The target was the carrier domain of cyclosporin synthetase simA from Tolypocladium inflatum.

Target sequence: APRNDTEIVLCEEYADILGTEVGITDNFFDMGGHSLMATKLAARLSRRLDTRVTVKEVFDKPVLADLAASIEQGS

Starting nanobody, numbered sequentially along the chain: QVQLVESGGGLVQAGGSLRLSCGASGTTVSDVAMGWYRQASGKQRELVASIYRSGFISYADSVKGRFTISRDNAKNTVYLQMNSLKPEDTAVYYCKAAEIEGDWLVSYWGQGTQVTVSS

Structure prediction before any mutation:
Amino acid sequence: APRNDTEIVLCEEYADILGTEVGITDNFFDMGGHSLMATKLAARLSRRLDTRVTVKEVFDKPVLADLAASIEQGS
Amino acid sequence: QVQLVESGGGLVQAGGSLRLSCGASGTTVSDVAMGWYRQASGKQRELVASIYRSGFISYADSVKGRFTISRDNAKNTVYLQMNSLKPEDTAVYYCKAAEIEGDWLVSYWGQGTQVTVSS
Repeated sequence: APRNDTEIVLCEEYADILGTEVGITDNFFDMGGHSLMATKLAARLSRRLDTRVTVKEVFDKPVLADLAASIEQGS
Repeated sequence: QVQLVESGGGLVQAGGSLRLSCGASGTTVSDVAMGWYRQASGKQRELVASIYRSGFISYADSVKGRFTISRDNAKNTVYLQMNSLKPEDTAVYYCKAAEIEGDWLVSYWGQGTQVTVSS
């Protein structure tokens, strides 16, 4: 999928889990995310994008745009 | 100005079918992410189905295999075909358009259409 599509999905999921609107340059943990939320995020992204997204990836690439790019590359 | 107008809701018996329509103006349905959400009384609004610019489609687990999202670019319209309806599908269904502008998600919502599934 184009990078924009994945970023839209991530924006929707970040906002839902964190309870606040986010931008594509925001860091999940800087916006109030913590390890339990990261686990929830990874699971929800995996189901919604029909691809494996790991908790490790959320920790390694917490900025939304970076995570989206990683997902698009199959990391 | 982006406007989304849902139609096609109504009362239907369990096991029946309905097709919802979302007519868009001020945007092109193939240029943005389009989605259907639903909100049952007293519950949070939840994603039902989405279709993205690339043609990628996602469904909630609870509707997979029963609901189909599609778009007709000539009519600038997105549809939700709902088959094998259950009382649990009763909700107001909303159409959503979304795109990234700059660094931010911008979303537009329709007014909603009521779907009631009787047992």

All structures and effects described here are model predictions, plausible but untested by experiment.

The first candidate changed the binder's serine 58 to tyrosine in CDR2, where the serine had hydrogen-bonded to the backbone of target Arg48. The modelled interaction got stronger, making this the running best. The ring lay against Arg48, and its broad surface was probably worth more than the lost bond.

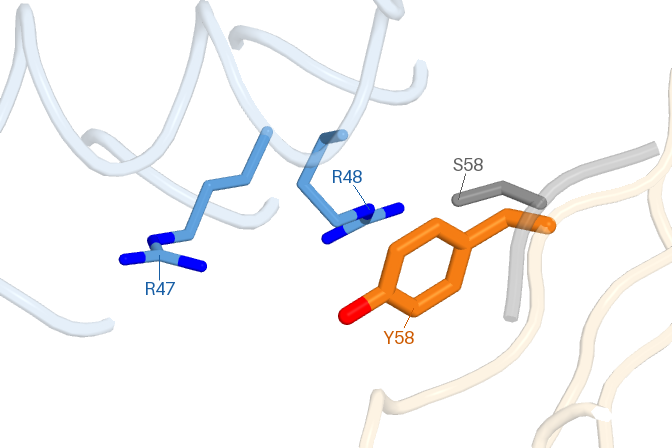
Serine 58 to tyrosine near Arg47 and Arg48, with the old side chain gray, the new one orange and target residues blue. In every panel, a dashed line is a polar contact in that particular model; the description keeps to bonds found in a majority of the models.

Next came phenylalanine 56 to arginine in CDR2 and leucine 105 to phenylalanine in CDR3. The old residues had touched the target at Leu49 and at Ile8 and Cys11, respectively. The calculation favored the pair, and both were carried forward. Arg56 added a hydrogen bond to the Leu49 backbone, while Phe105 also reached target Glu12 and formed a backbone bond with Val22. Either gain could have been responsible.

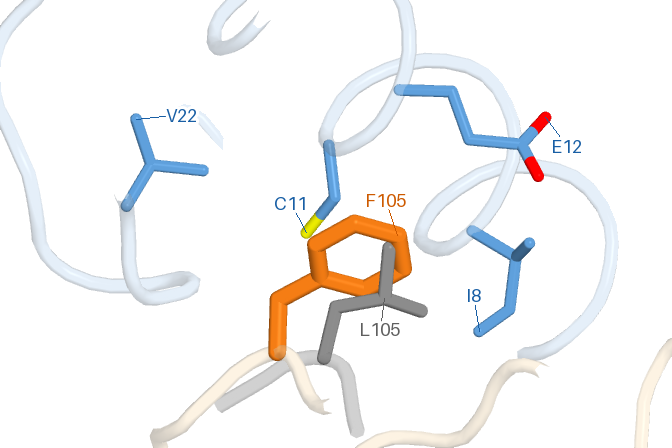
Leucine 105 to phenylalanine beside target Ile8, Cys11, Glu12 and Val22.

The third candidate combined tyrosine 52 to glutamate, alanine 98 to serine and glutamate 99 to aspartate. Tyr52 had covered target Asp5, Ile8 and Val9 and hydrogen-bonded to Arg48; the other two, in CDR3, only grazed the target. Predicted affinity decreased. Glu52 formed a salt bridge with Arg48, and Ser98 bonded to target Glu12. However, a carboxylate near Asp5 and Glu12, replacing a well-packed ring, probably outweighed these gains.

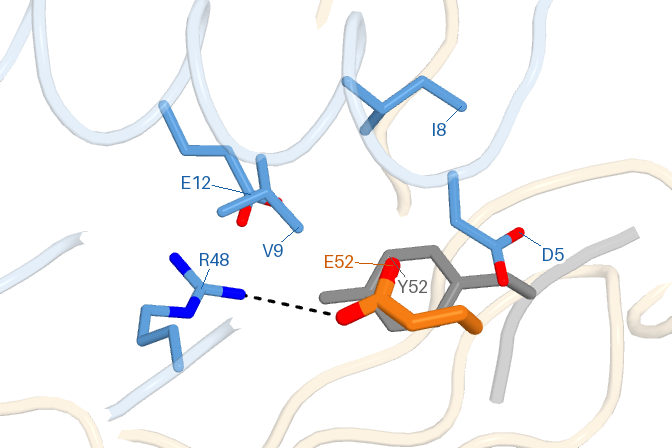
Tyrosine 52 to glutamate among target Asp5, Ile8, Val9, Glu12 and Arg48.

Changing serine 54 to glycine removed a CDR2 hydroxyl that had bonded to target Asp5. This was expected to hurt. Gly54 reached Asp5 through its backbone instead, and a salt bridge between binder Asp61 and target Arg47 disappeared. Glycine may have left the loop too flexible.

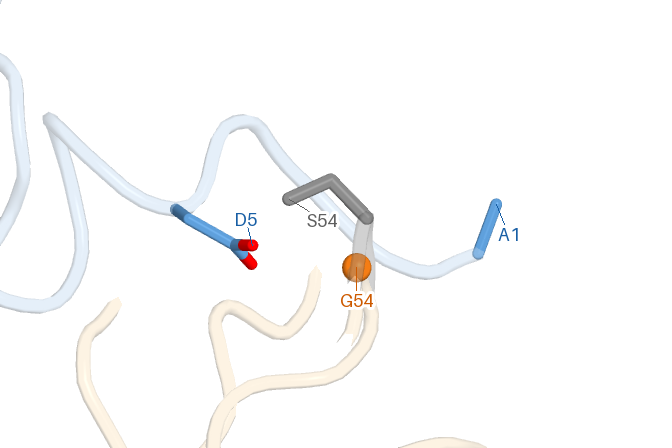
Serine 54 to glycine near target Ala1 and Asp5.

Aspartate 103 to glycine altered a CDR3 residue that touched target Ile24 and Thr25 and shared a backbone hydrogen bond with Ile24. The edit was predicted to be tolerated, without displacing the running best. The packing vanished but the bond survived, suggesting that the main chain did the useful work.

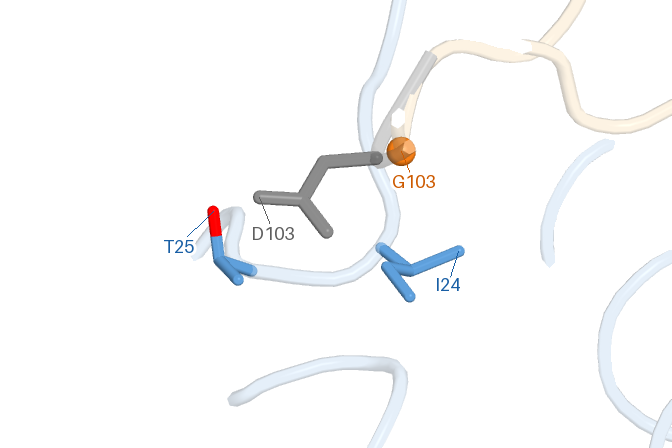
Aspartate 103 to glycine beside target Ile24 and Thr25.

The sixth candidate brought together alanine 33 to valine, arginine 53 to isoleucine and isoleucine 100 to leucine. Ala33 in CDR1 had scarcely reached target Ile8, Arg53 had made a backbone bond to Asp5, and Ile100 had touched Glu7, Ile8 and Ile24. The set was predicted to be advantageous and became the running best. Val33 now met Ile8, Ile53 added packing against Asp5, and Leu100 kept the same partners. The binder also gained hydrogen bonds from Tyr37 to target Glu12 and from Ser50 to Arg48, while Tyr52 switched to the Arg48 backbone. A snugger fit against the target helix seemed likely, though no edit could be credited individually.

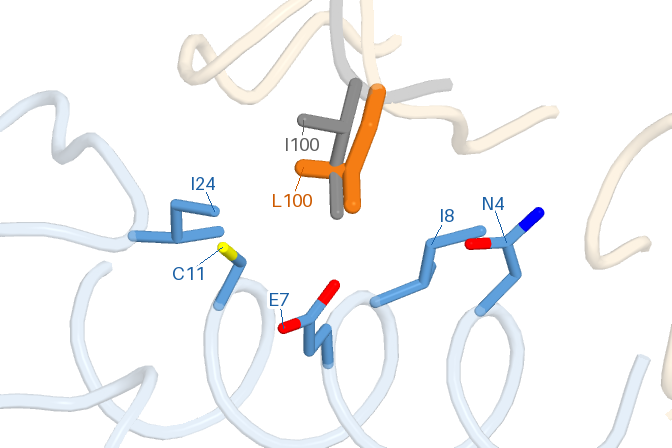
Isoleucine 100 to leucine near target Glu7, Ile8, Cys11 and Ile24.

Two reversions followed, isoleucine 53 to arginine and phenylalanine 105 to leucine. Ile53 had rested on target Asp5, and Phe105 on Cys11, Glu12 and Val22. The modelled interaction got weaker. Arg53 retained the Asp5 contacts, while Leu105 lost its packing on Val22 but kept the backbone bond. Binder Tyr37 also lost its bond to Glu12. The contacts did not settle which edit was at fault.

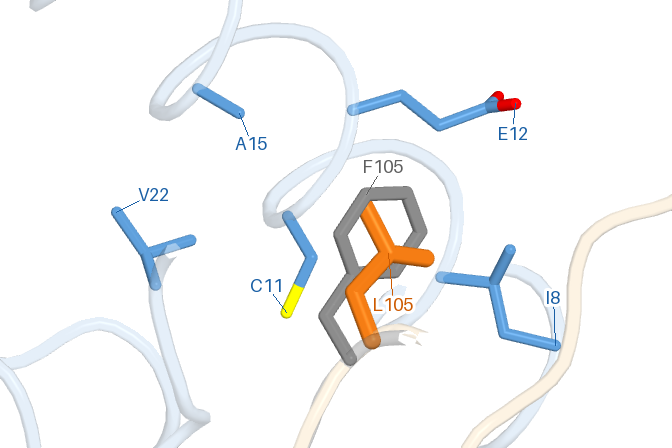
Phenylalanine 105 to leucine near target Cys11, Glu12 and Val22.

Tyrosine 52 to phenylalanine deleted just the hydroxyl from a residue that lay on target Asp5 and Val9 and bonded to the Arg48 backbone. The calculation disfavored it. The ring kept its packing and reached target Leu49, but both its bond to Arg48 and that of binder Ser50 were gone. The hydroxyl apparently helped organize this polar patch.

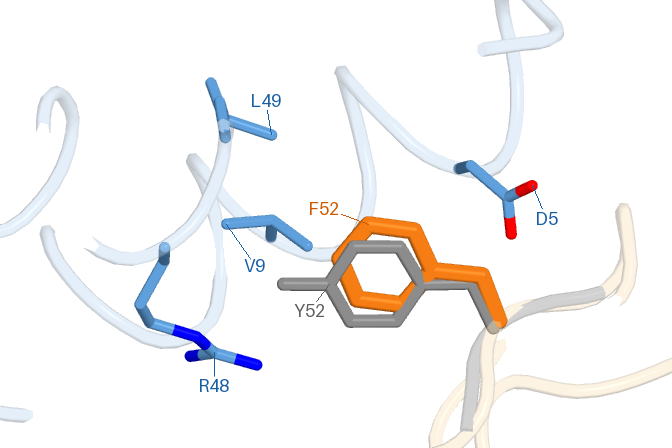
Tyrosine 52 to phenylalanine among target Asp5, Val9, Arg48 and Leu49.

The ninth candidate carried valine 33 to glutamine, tyrosine 52 to aspartate and phenylalanine 105 to serine. These positions had covered the target from Asp5 to Glu12, along with Val22 and Arg48. Predicted affinity fell sharply. Gln33 gained a bond to Arg48, but Asp52 sat near the like-charged Asp5, and Ser105 touched only Cys11. Repulsion and the loss of two rings probably compounded each other.

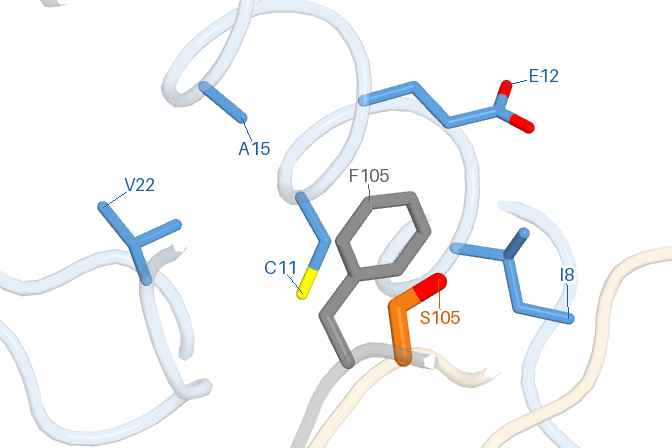
Phenylalanine 105 to serine near target Cys11, Glu12 and Val22.

Tyrosine 52 to arginine was then joined by tyrosine 58 to asparagine and glutamate 99 to isoleucine. Besides the Tyr52 contacts, this involved the packing of Tyr58 on target Arg47 and Arg48 and a glancing contact of Glu99 with Ile8. The combination was predicted to be very damaging. Arg52 formed a salt bridge with Asp5, Asn58 bonded to the Arg48 backbone, and Ile99 remained peripheral. The new polar links evidently could not replace what the tyrosines had supplied.

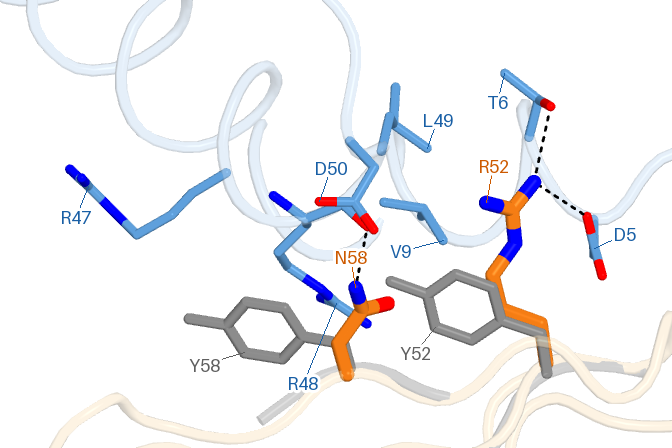
Tyrosine 52 to arginine and tyrosine 58 to asparagine near target Asp5, Val9, Arg47 and Arg48.

Another candidate combined serine 54 to aspartate, arginine 56 to tyrosine and phenylalanine 105 to leucine. The old residues had hydrogen-bonded to target Asp5, Leu49 and Val22, respectively. Predicted affinity was essentially unchanged, and the running best stood. Asp54 kept a backbone bond to Asp5 and touched target Ala1 and Pro2, perhaps offsetting charge repulsion. Tyr56 made little contact, and Leu105 held on to the Val22 bond. None of the replaced side chains seemed indispensable.

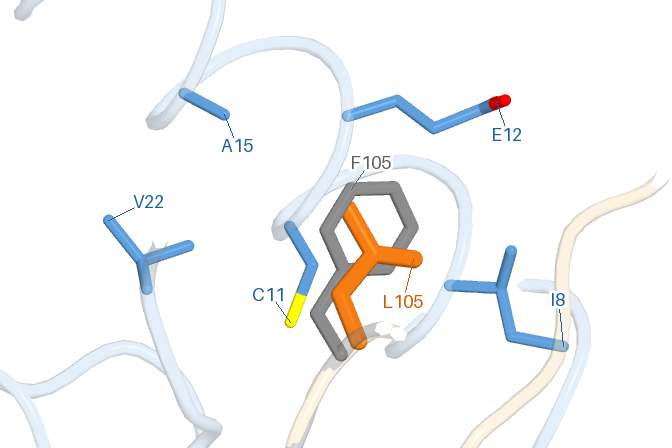
Phenylalanine 105 to leucine with target Ile8, Cys11, Glu12, Ala15 and Val22.

The twelfth candidate had isoleucine 53 to arginine, aspartate 103 to glycine and tryptophan 104 to tyrosine. The first two residues had touched target Asp5 and Ile24, while the tryptophan lay on Val22 and Gly23. These edits were expected to hurt. Arg53 gained a salt bridge with Asp5, but Tyr104 found no lasting contact and binder Phe105 came away from Val22. Since Gly103 had been tolerated alone, suspicion fell on the other two edits.

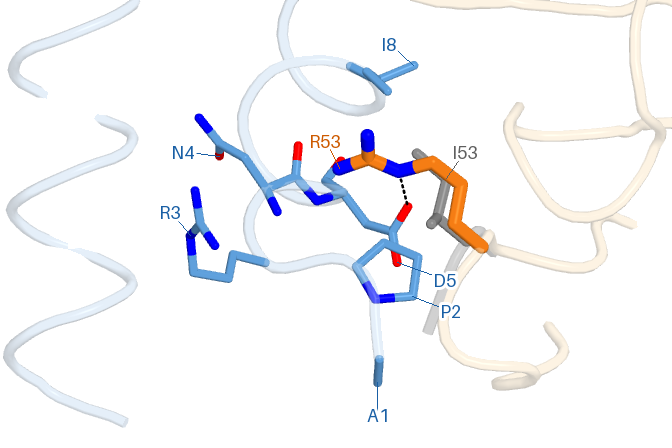
Isoleucine 53 to arginine near target Pro2, Asn4, Asp5 and Ile8.

Arginine 56 to glutamine, leucine 100 to lysine and aspartate 103 to phenylalanine came next. Arg56 had bonded to target Leu49, Leu100 had touched Glu7, Ile8 and Ile24, and Asp103 had bonded to Ile24. The modelled interaction weakened. Gln56 and Phe103 preserved those bonds, whereas Lys100 gained a salt bridge with Glu7 and lost contact with Ile8. An exposed charge pair may have been a poor exchange for hydrophobic packing.

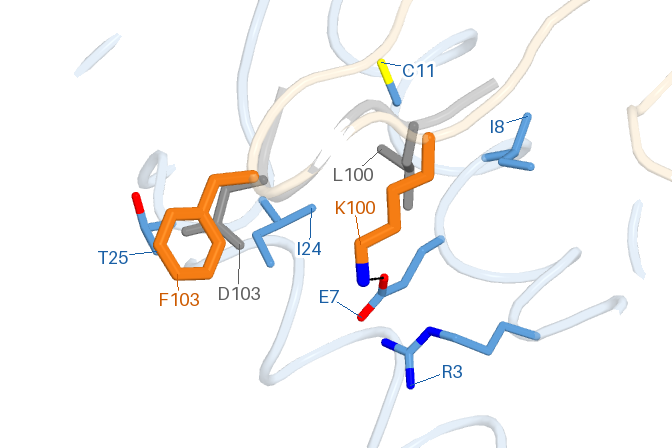
Leucine 100 to lysine and aspartate 103 to phenylalanine near target Glu7, Ile8 and Ile24.

The fourteenth candidate changed tyrosine 52 to valine, isoleucine 53 to leucine and phenylalanine 105 to tyrosine. The CDR2 pair had engaged target Asp5, Val9 and Arg48, and Phe105 had covered Cys11, Glu12 and Val22. The calculation disfavored the set. Leu53 and Tyr105 kept the existing contacts, and Tyr105 added a bond to Glu12. Val52 reached only Asp5, making it the likeliest cause.

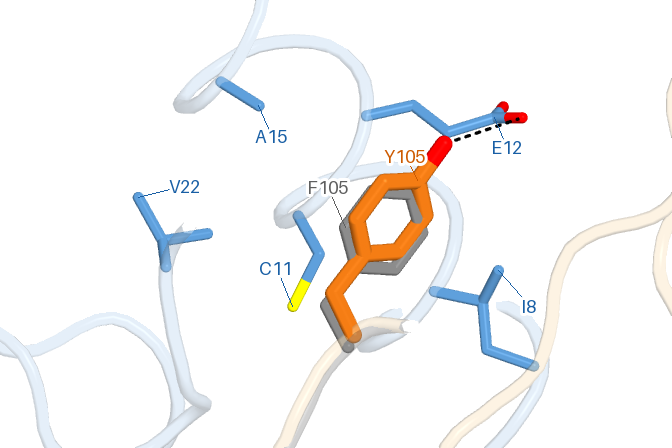
Phenylalanine 105 to tyrosine near target Cys11, Glu12 and Val22.

Valine 32 to tyrosine, at a CDR1 position with no stable target contact, accompanied aspartate 103 to glycine and phenylalanine 105 to leucine, whose old residues had bonded to target Ile24 and Val22. The edits were predicted to be tolerated but were not retained. Tyr32 stayed clear of the target, and both backbone bonds persisted. Leu105 had now appeared in two neutral candidates, hinting that Arg53 explained the decline when the two were restored together.

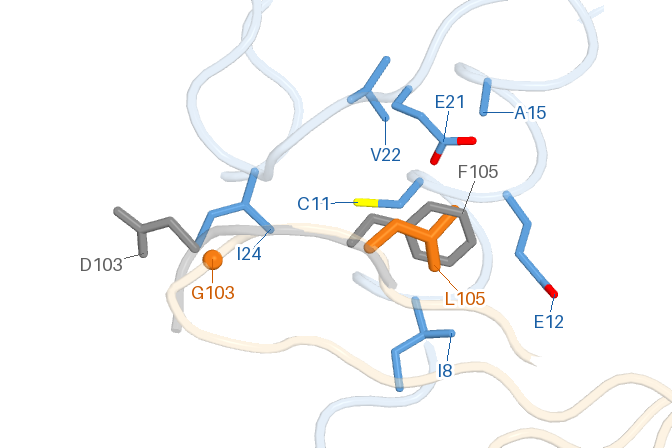
Phenylalanine 105 to leucine and aspartate 103 to glycine near target Cys11, Glu12, Val22 and Ile24.

Serine 54 to proline, alanine 98 to leucine and tryptophan 104 to arginine replaced residues that had met the target at Asp5, Glu12 and Val22 with Gly23, respectively. Predicted affinity dropped steeply. The model could not place the binder reliably, so no contacts could explain the result. Proline's inability to donate a backbone hydrogen bond was one possible factor.

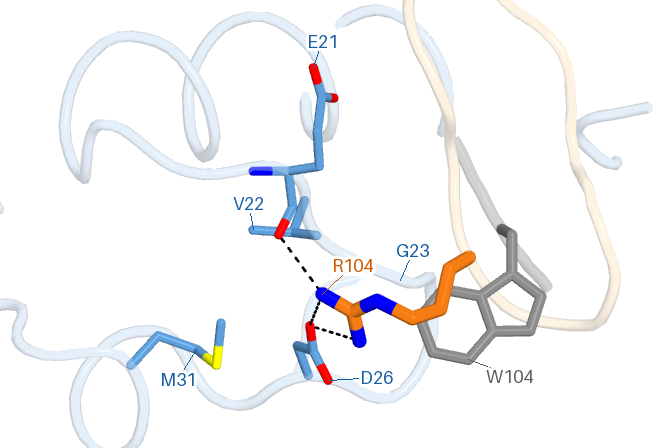
Tryptophan 104 to arginine near target Glu21, Val22 and Gly23.

The seventeenth candidate combined serine 50 to glutamate, lysine 96 to tyrosine and phenylalanine 105 to methionine. Ser50 had bonded to target Arg48, Lys96 had formed a salt bridge with Glu12, and Phe105 had spanned Cys11, Glu12 and Val22. The calculation strongly disfavored it. Glu50 paired with Arg48 but lay near Glu12, Tyr96 offered Glu12 a neutral hydrogen bond, and Met105 lost Val22. Adding negative charge beside Glu12 while removing its positive partner was probably costly.

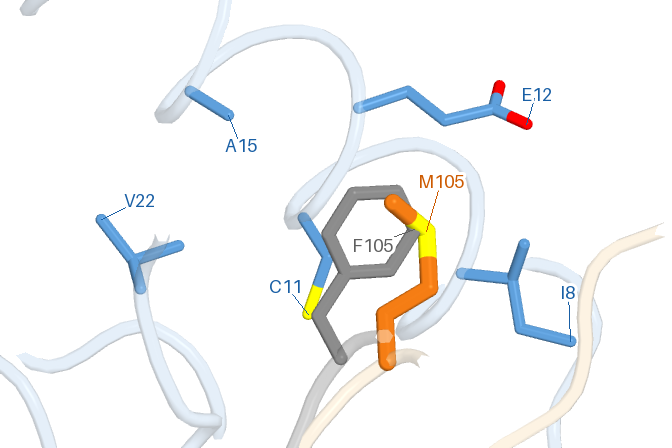
Phenylalanine 105 to methionine near target Cys11, Glu12 and Val22.

The sixth candidate was the best overall, carrying Val33, Ile53, Arg56, Tyr58, Leu100 and Phe105. Its modelled interaction was confidently placed and much stronger than that of the starting design.

Final sequence: QVQLVESGGGLVQAGGSLRLSCGASGTTVSDVVMGWYRQASGKQRELVASIYISGRIYYADSVKGRFTISRDNAKNTVYLQMNSLKPEDTAVYYCKAAELEGDWFVSYWGQGTQVTVSS

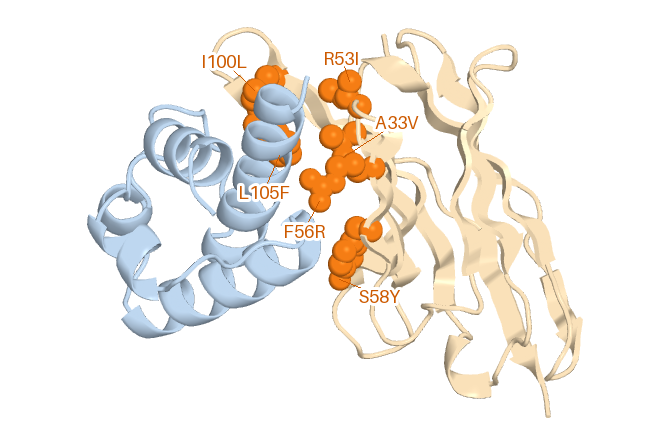
The final complex, with the target pale blue, the binder pale orange and side chains that differ from the start as orange spheres.

The predictions favored a binder that covered the target helix from Asp5 to Glu12 and gripped Arg48 on one side and the Val22 to Ile24 loop on the other. The clearest preferences were for binder Tyr52, hydroxyl included, and Tyr58 against target Arg47 and Arg48. Evidence from combined edits also supported hydrophobic side chains at binder positions 33, 53 and 100, tryptophan at 104, phenylalanine or leucine at 105, and Lys96 opposite target Glu12. Position 103 mainly needed its backbone, and position 56 appeared permissive. The calculations argued against acidic residues at 50 or 52, glycine and possibly proline at 54, and trading well-packed side chains for new salt bridges.